The starting design is a nanobody with no settled way of sitting on its target, the bacterial chemotaxis protein CheW: modelling gives it no reliable pose. All structures and effects on binding here are predictions, made by evaluating modelled interfaces rather than by experiment.

The target sequence: MGMKDIIMFEIDEERYGFPIDFVREVVEVPKIMPVPETPDFLLGIINLRGEILAVIDTKMRLGLSKTQVDDMSKLIIVESDEHKAGFLVRKLPSVIHIDEEKIVDENFSLSPKVDAKYIAGVVEEEFLVILRPEKLLSVNVD

The starting nanobody: DVQLQASGGGSVQAGGSLRLSCVASQNIIEVASLGWYRQVPGSQRERVALIWRRLTKYAGSVEGRFTISRDNAKNSIYLQMNNLKPEDSAVYYCRASDSGDYWGQGTQVTVSS

Predicted complex (target, then binder):
């Protein structure tokens, strides 16, 4: 039995997280340059130390309302396979250490607002919805 | 490091009420995941009630009878236990979780038939 590290953040007083294995860093939000004819959840692109990355509104990507970008905003840089992007969150996220045995992945009370395809599991004791970053990075833009 | 001090246990007749309290040594009650658990000797510790922000969850056996709450100003977690039954007899432990996982030392509840 192992422990799983989750980078945890809040949306509308609900707790979400990404498995840390997918997370590269958390940064301040650089200037976002809009890109036309992209899905609504794609806020634009940034230049992060010479690397061009898409910026995803995490809240909109989950099917919720748009996030306001402000000085409290942070980007969680997420990578899976050949896809890498920044996920916008409003506050500095934190890391929580979860006993894998406590993660429930079926027949649990899911967040009614978020599509189950984006959910890897739930930790009821932490009120935590663990997301599937690979599903969130999969954008239909070609 | 966070220390939790549980209190409020005691003996009561079936149908009675008790209120458990748990005081944290640091101001983490507002942001932490909080809970009450109970254990009967020889059994595993079971979840009784959980709270985080405005969300609560209860074990089915206590729903409608127990209420978890918190007071951020007093760094305290509470469990109001109404209509107590003999099967509610146990040692009750409070828990707080944020970056660490912290447990109270327990308080005994004994319900006589």
């Amino acid at each position: 039995m192992g422990m799983k590290d989750i980078i945890m953040f809040e949306i509308d007083e609900e707790r979400y997280g990404f498995p840390i294995d997918f997370v590269r860093e958390v940064v301040e939000v650089p200037k976002i340059m809009p890109v036309p004819e992209t899905p609504d959840f794609l806020l634009g692109i940034i230049n992060l130390r010479g690397e061009i990355l898409a910026v995803i509104d995490t809240k909109m990507r989950l099917g919720l309302s748009k996030t306001q970008v402000d000085d409290m905003s942070k980007l969680i840089i997420v990578e899976s396979d050949e896809h890498k992007a920044g996920f916008l969150v409003r506050k500095l996220p934190s890391v929580i250490h979860i006993d894998e045995e406590k993660i429930v992945d079926e027949n649990f009370s899911l967040s009614p607002k978020v599509d189950a395809k984006y959910i890897a599991g739930v930790v009821e004791e932490e009120f935590l919805v663990i997301l599937r970053p690979e599903k969130l990075l999969s954008v239909n833009v070609d | 490091d966070v220390q939790l001090q549980a209190s409020g246990g005691g003996s009561v007749q079936a149908g009675g009420s008790l209120r458990l309290s748990c005081v944290a040594s640091q101001n983490i009650i507002e942001v932490a995941s909080l809970g009450w658990y109970r254990q009967v000797p020889g059994s595993q510790r079971e979840r009784v009630a959980l709270i985080w922000r405005r969300l609560t969850k209860y074990a089915g056996s206590v729903e409608g009878r127990f209420t978890i709450s918190r007071d951020n100003a007093k760094n305290s977690i509470y469990l109001q236990m109404n209509n107590l039954k003999p099967e509610d007899s146990a040692v009750y432990y409070c828990r707080a979780s944020d970056s660490g996982d912290y447990w109270g030392q327990g308080t005994q509840v004994t319900v006589s038939s």

Numbering runs sequentially along each chain, not by an antibody scheme. Every round edits the parent, meaning the best design so far.

Round 1 makes S33N in the binder's CDR1 loop and L55F in CDR2. With the parent unplaced, neither old residue has known contacts. The modelled interaction gets weaker. The larger side chains bring no dependable pose, so there are no contacts to explain the drop.

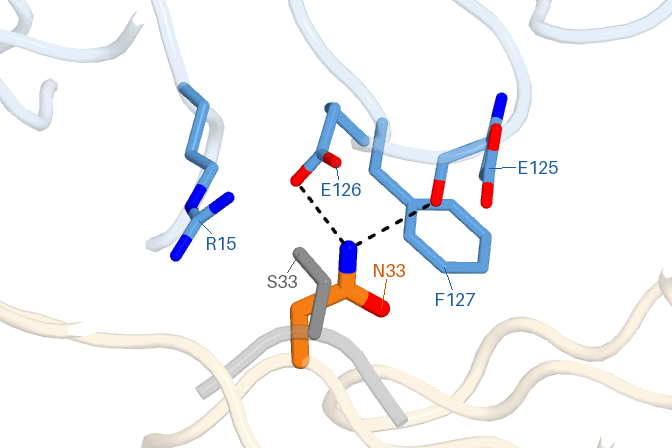
S33N near target R15, E125, E126 and F127, with the old side chain gray, the new one orange and the target's residues blue. Only one of the repeated predictions is pictured each time, with dashes for its possible hydrogen bonds; the text follows the consensus of the predictions, so the two can differ.

Round 2 pairs R53L with K57R, at two CDR2 positions whose partners are likewise unknown. Computed binding goes down. The loop has one positive charge fewer, but the pose is still too uncertain to say whether that matters.

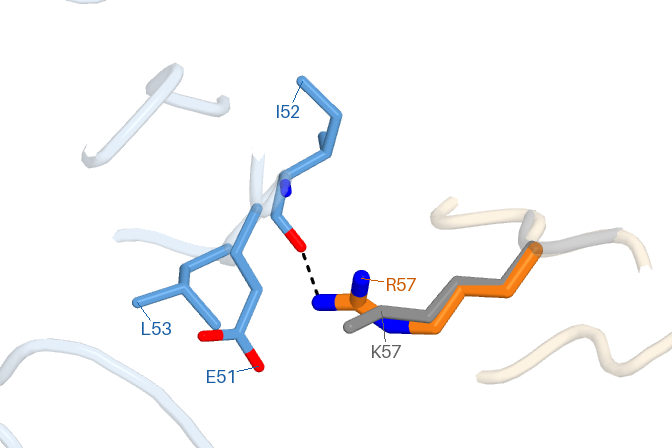
K57R near target E51, I52 and L53, with the old binder laid onto the new pose.

Round 3 tries L50K alone, putting a charge in place of a hydrophobic CDR2 residue with no assigned contacts. The result is a predicted loss, and the binder remains unplaced.

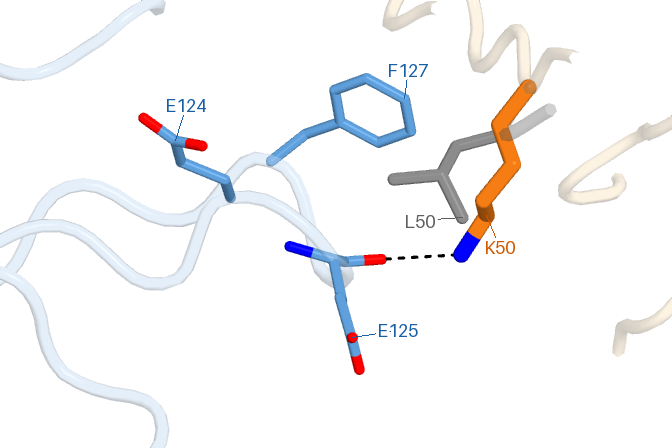
L50K near target E124, E125 and F127.

In round 4, V31A trims a CDR1 side chain that has no known partner. Computed binding stays about level and no clear pose emerges, so the parent is kept.

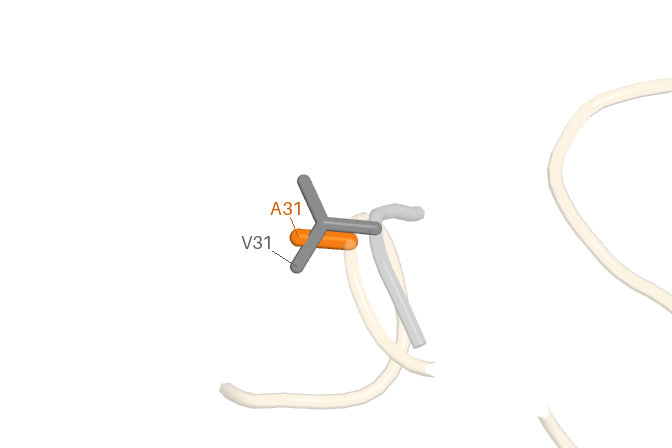
V31A, with no target residue close enough to be drawn.

Round 5 combines W52H in CDR2 with R95K in CDR3, again with no old contacts to go on. The modelled interaction weakens. Neither the smaller ring nor the shorter cation can be tied to a target residue.

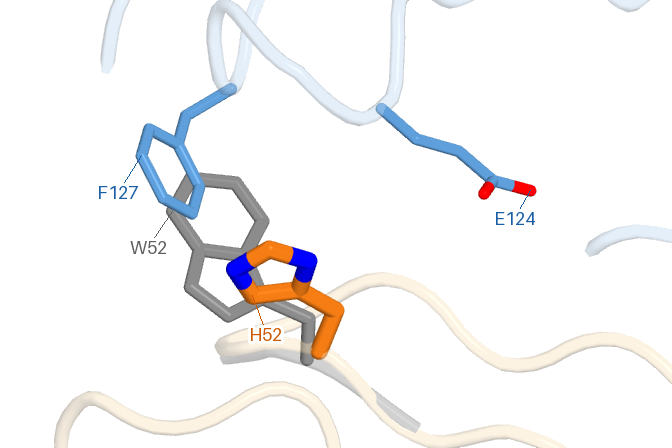
W52H near target E124 and F127, with the old binder laid onto the new pose.

Round 6 brings L50Y together with K57R, still on the unplaced starting design. This is a predicted loss, and the uncertain pose leaves its cause open.

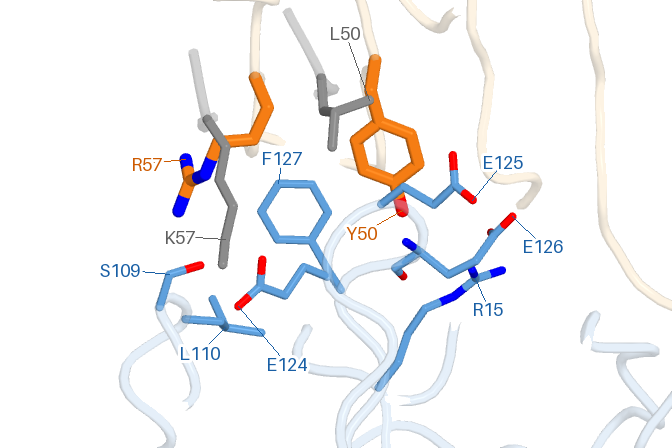
K57R and L50Y near target R15, L110, E124, E125, E126 and F127.

Round 7 makes the single edit W52Y, swapping a tryptophan of unknown contacts for another aromatic residue. Computed binding goes up sharply, and this becomes the parent. The binder now has a credible pose, in which Y52 hydrogen bonds to target E10 and rests against R15 and F127. Tyrosine probably suits the spot because its ring covers those side chains while its hydroxyl reaches the carboxylate.

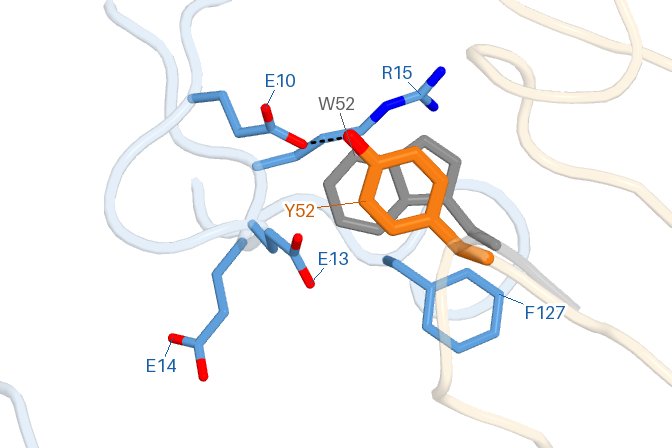
W52Y among target E10, E13, E14, R15 and F127.

Round 8 applies Y52W and R53G. The parent's Y52 holds the contacts just described, while R53 forms a salt bridge with target E10 and leans on E13. The predicted loss is large, and the pose dissolves. Both of these links to E10 go at once, a plausible cause, though the edits' shares cannot be separated.

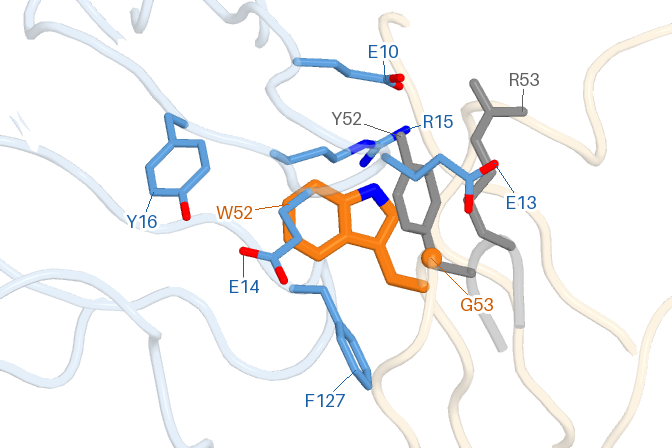
Y52W and R53G near target E10, E13, E14, R15 and F127.

Round 9 tests L50Y with D98L. Binder L50 lies against target F127, and D98, in CDR3, only grazes M8, R15 and I96. The modelled interaction gets much weaker, with no reliable pose left. Tyrosine may crowd F127, or the loss of a negative charge near R15 may be to blame.

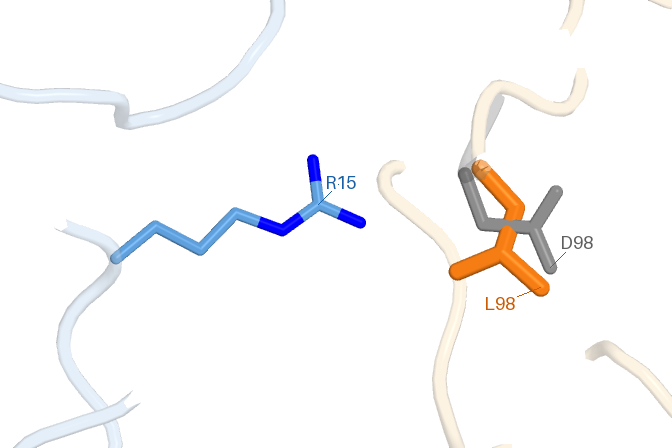
D98L near target R15, with the variant laid onto the earlier design's pose.

Round 10 makes S33A and Y52L. Binder S33 hydrogen bonds to the backbone of target E125 and touches E126, and Y52 still links E10, R15 and F127. Computed binding falls. A33 stays against E126 and L52 against R15 and F127, but both hydrogen bonds vanish, as does a salt bridge from binder R47 to E125. Leucine seems to supply some of the ring's packing without the hydroxyl's polar grip.

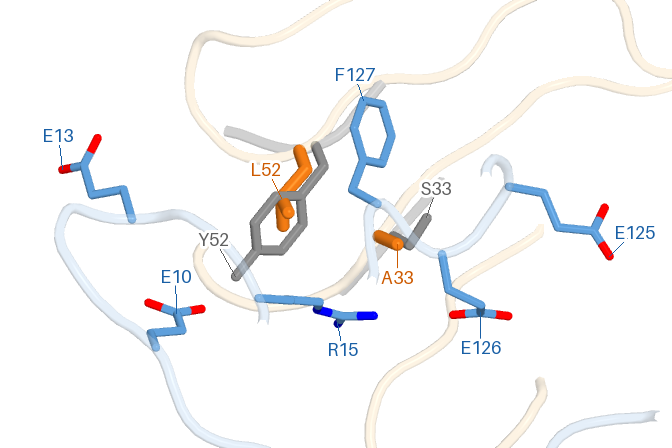
Y52L and S33A near target E10, R15, E125, E126 and F127.

Round 11 isolates S33T, adding a methyl group to the serine that meets target E125 and E126. A large predicted loss follows, and the binder can no longer be placed with confidence. Threonine keeps the hydroxyl, so the likely trouble is its branch, close to the backbone in a snug spot.

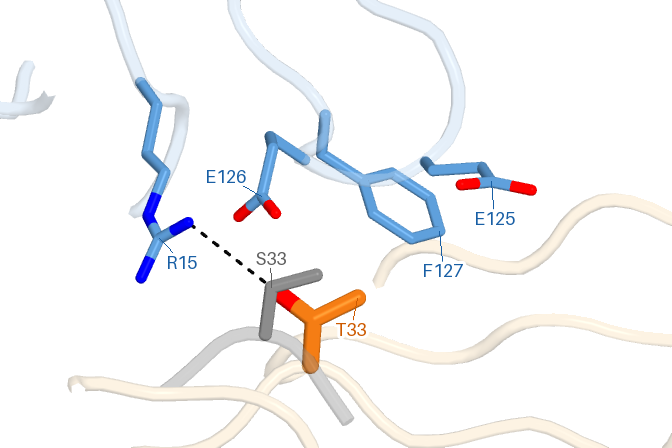
S33T near target R15, E125, E126 and F127.

Round 12 joins L55N to D101E. Binder L55 rests on target F127, whereas D101, in CDR3, has no lasting contact. The modelled interaction gets stronger, and both edits are carried forward. N55 keeps the F127 contact and adds a hydrogen bond to the backbone of E13, while E101 just brushes K102. Binder R95 now lies against E125, which R47 no longer packs against, and comes near the like charge of K102. The added hydrogen bond may help, but neither edit is tested alone.

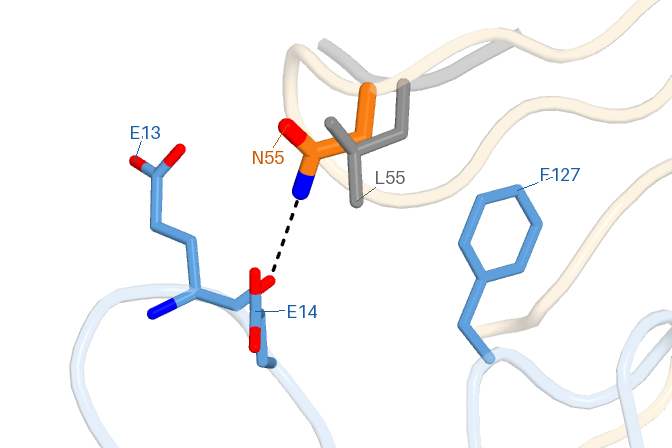
L55N beside target E13, E14 and F127.

Round 13 introduces I51D and Y52V. Binder I51 scarcely reaches target F127, while Y52 now bonds to E10 and nestles among E13, E14, R15 and F127. Computed binding drops steeply and the pose is lost. Valine is probably too short to do the tyrosine's work, and a charge at 51 could also disturb the binder's own packing.

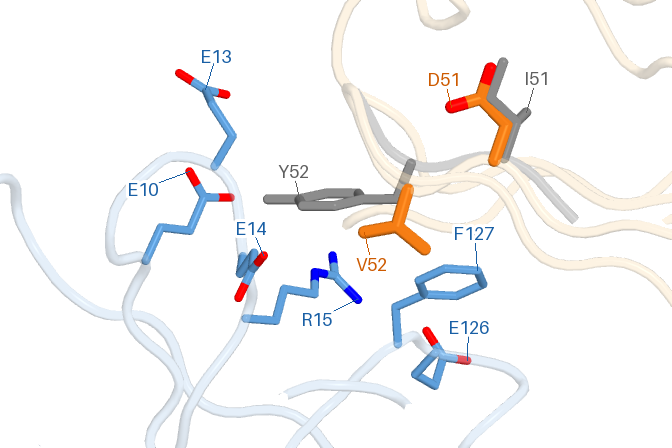
Y52V and I51D near target E10, E13, E14, R15 and F127.

Round 14 lengthens two side chains with S33Q and D98E. S33 has its usual contacts with target E125 and E126, and in this parent D98 forms a salt bridge with R15. The modelled interaction is far weaker, without a trustworthy pose. Glutamate keeps the charge, so the problem may be one of fit at either position.

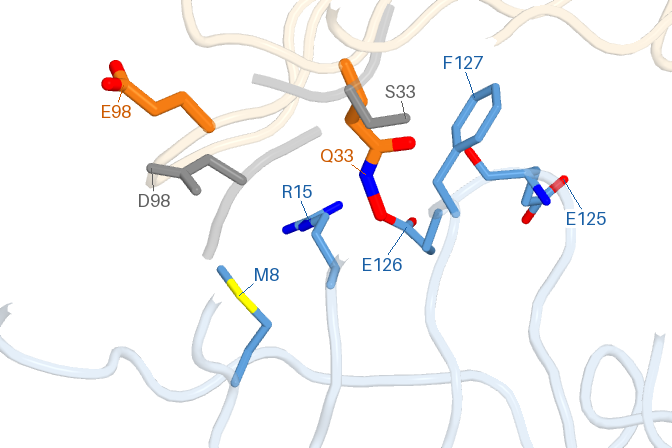
S33Q and D98E near target M8, R15, E125, E126 and F127.

Round 15 makes S33R and R53K, changing the serine beside target E125 and E126 and the arginine paired with E10. The outcome is a predicted loss. K53 preserves the E10 salt bridge and E13 contact, and binder K57 picks up L110. R33 forms a salt bridge with E126 and touches F127, but also presses on the positively charged R15. Binder V31, S97 and D98 all lose their bonds to R15, suggesting that the new salt bridge comes at the cost of a more useful network.

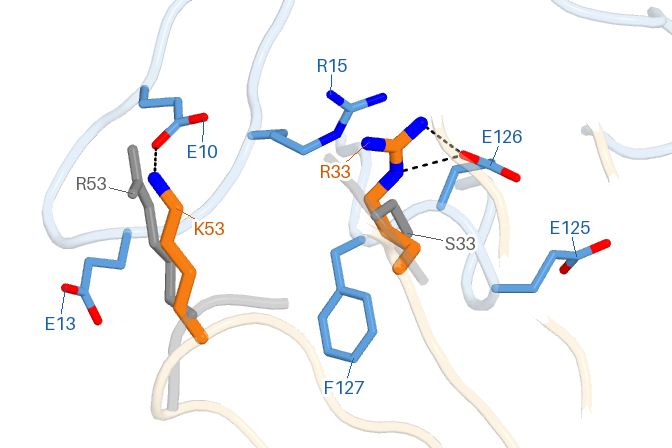
S33R and R53K near target E10, E13, R15, E126 and F127.

Round 16 couples Y52V with E101D, replacing the tyrosine bonded to target E10 and a glutamate that merely skims K102. Computed binding goes down a long way, and the pose is lost. Since the binder held a pose with D101 earlier, valine at 52 is the likelier cause.

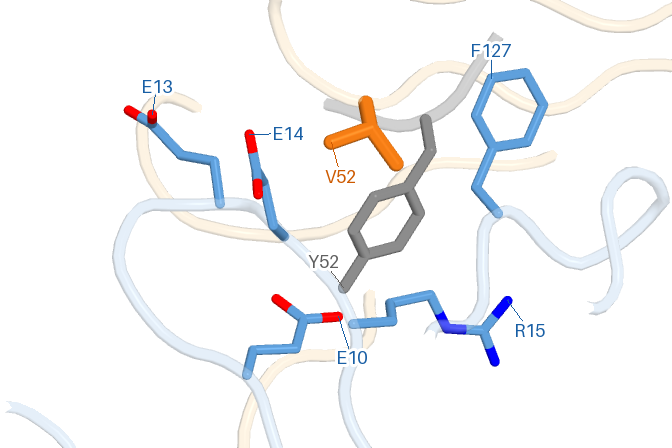
Y52V near target E10, E13, E14, R15 and F127.

Round 17 edits CDR1 with V31Y and S33A. Binder V31 hydrogen bonds through its backbone to target R15, and S33 still meets E125 and E126. This brings a predicted gain, and the pair passes into the parent. Y31 keeps the backbone bond and A33 stays against E126, but the serine's hydrogen bond and the salt bridge from binder R47 to E125 disappear. The contacts do not explain the gain, though they show that the serine hydroxyl is dispensable here.

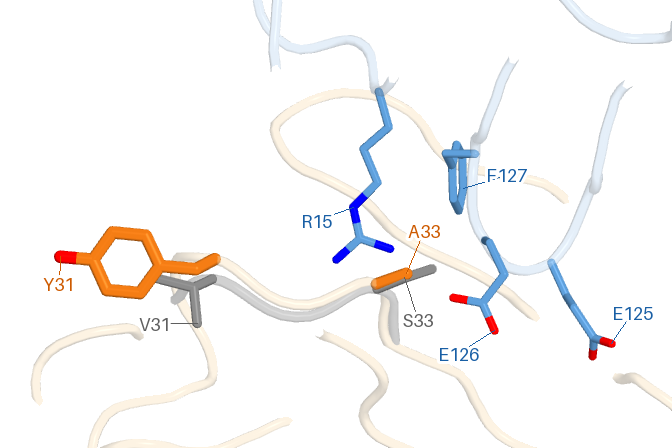
S33A and V31Y near target R15, E125, E126 and F127.

Round 18 makes Y52S and N55R. Y52 bonds to target E10 and contacts E13, E14, R15 and F127, while N55 by now only rests on F127. The modelled interaction gets much weaker. R55 adds a salt bridge with E14, backbone hydrogen bonds to S109 and L110, and packing on L110, and binder R54 gains contacts with D12 and E13. Yet S52 touches only F127, and the new bonds apparently cannot make up for the missing tyrosine.

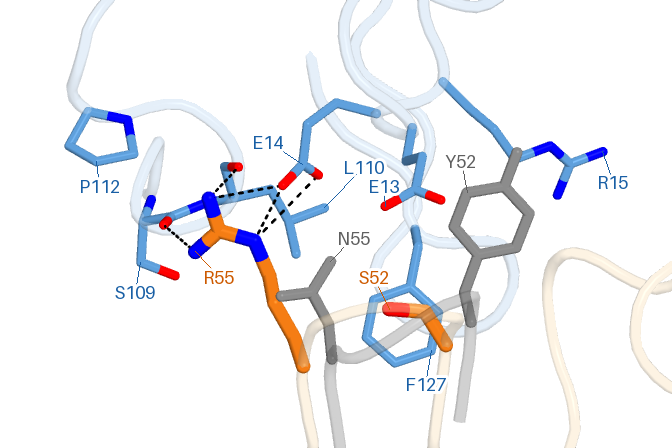
N55R and Y52S near target E13, E14, R15, S109, L110 and F127.

The best design overall comes from round 17 and carries V31Y, S33A, W52Y, L55N and D101E. Its pose is confident, and its predicted binding is far stronger than at the start.

Its sequence: DVQLQASGGGSVQAGGSLRLSCVASQNIIEYAALGWYRQVPGSQRERVALIYRRNTKYAGSVEGRFTISRDNAKNSIYLQMNNLKPEDSAVYYCRASDSGEYWGQGTQVTVSS

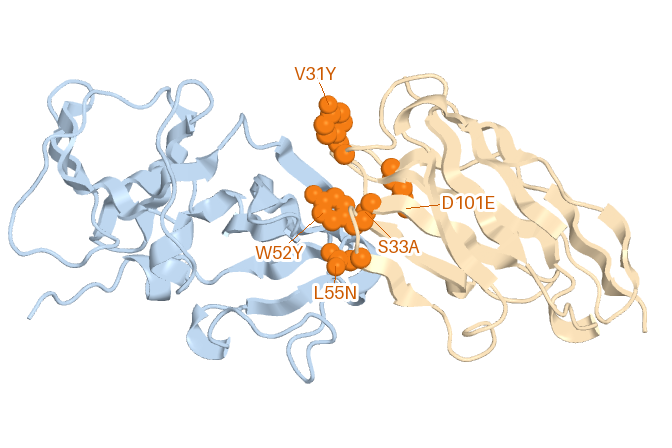
The whole final complex, with the target pale blue, the binder pale orange and the side chains that differ from the start as orange spheres.

On this largely acidic face of CheW, the predictions favor tyrosine at binder position 52 above all, with its hydroxyl on target E10 and its ring against R15 and F127. Every variant that replaces it fares worse, though each carries a second edit. Binder L50, N55 and K57 complete the packing around F127.

The favored design meets the target's glutamates with positive charges: binder R53 pairs with E10, R54 with E13, R47 with E124 and R95 with E126. Framework Y37 adds a hydrogen bond to E125. Target R15 is the exception, held by an aspartate at binder position 98 and by the backbones of 31 and 97.

At binder position 33, the predictions favor a small, unbranched residue, alanine or serine. They argue against branching or bulk there, against a positive charge crowding target R15, and against giving up the tyrosine at 52 for extra contacts nearby.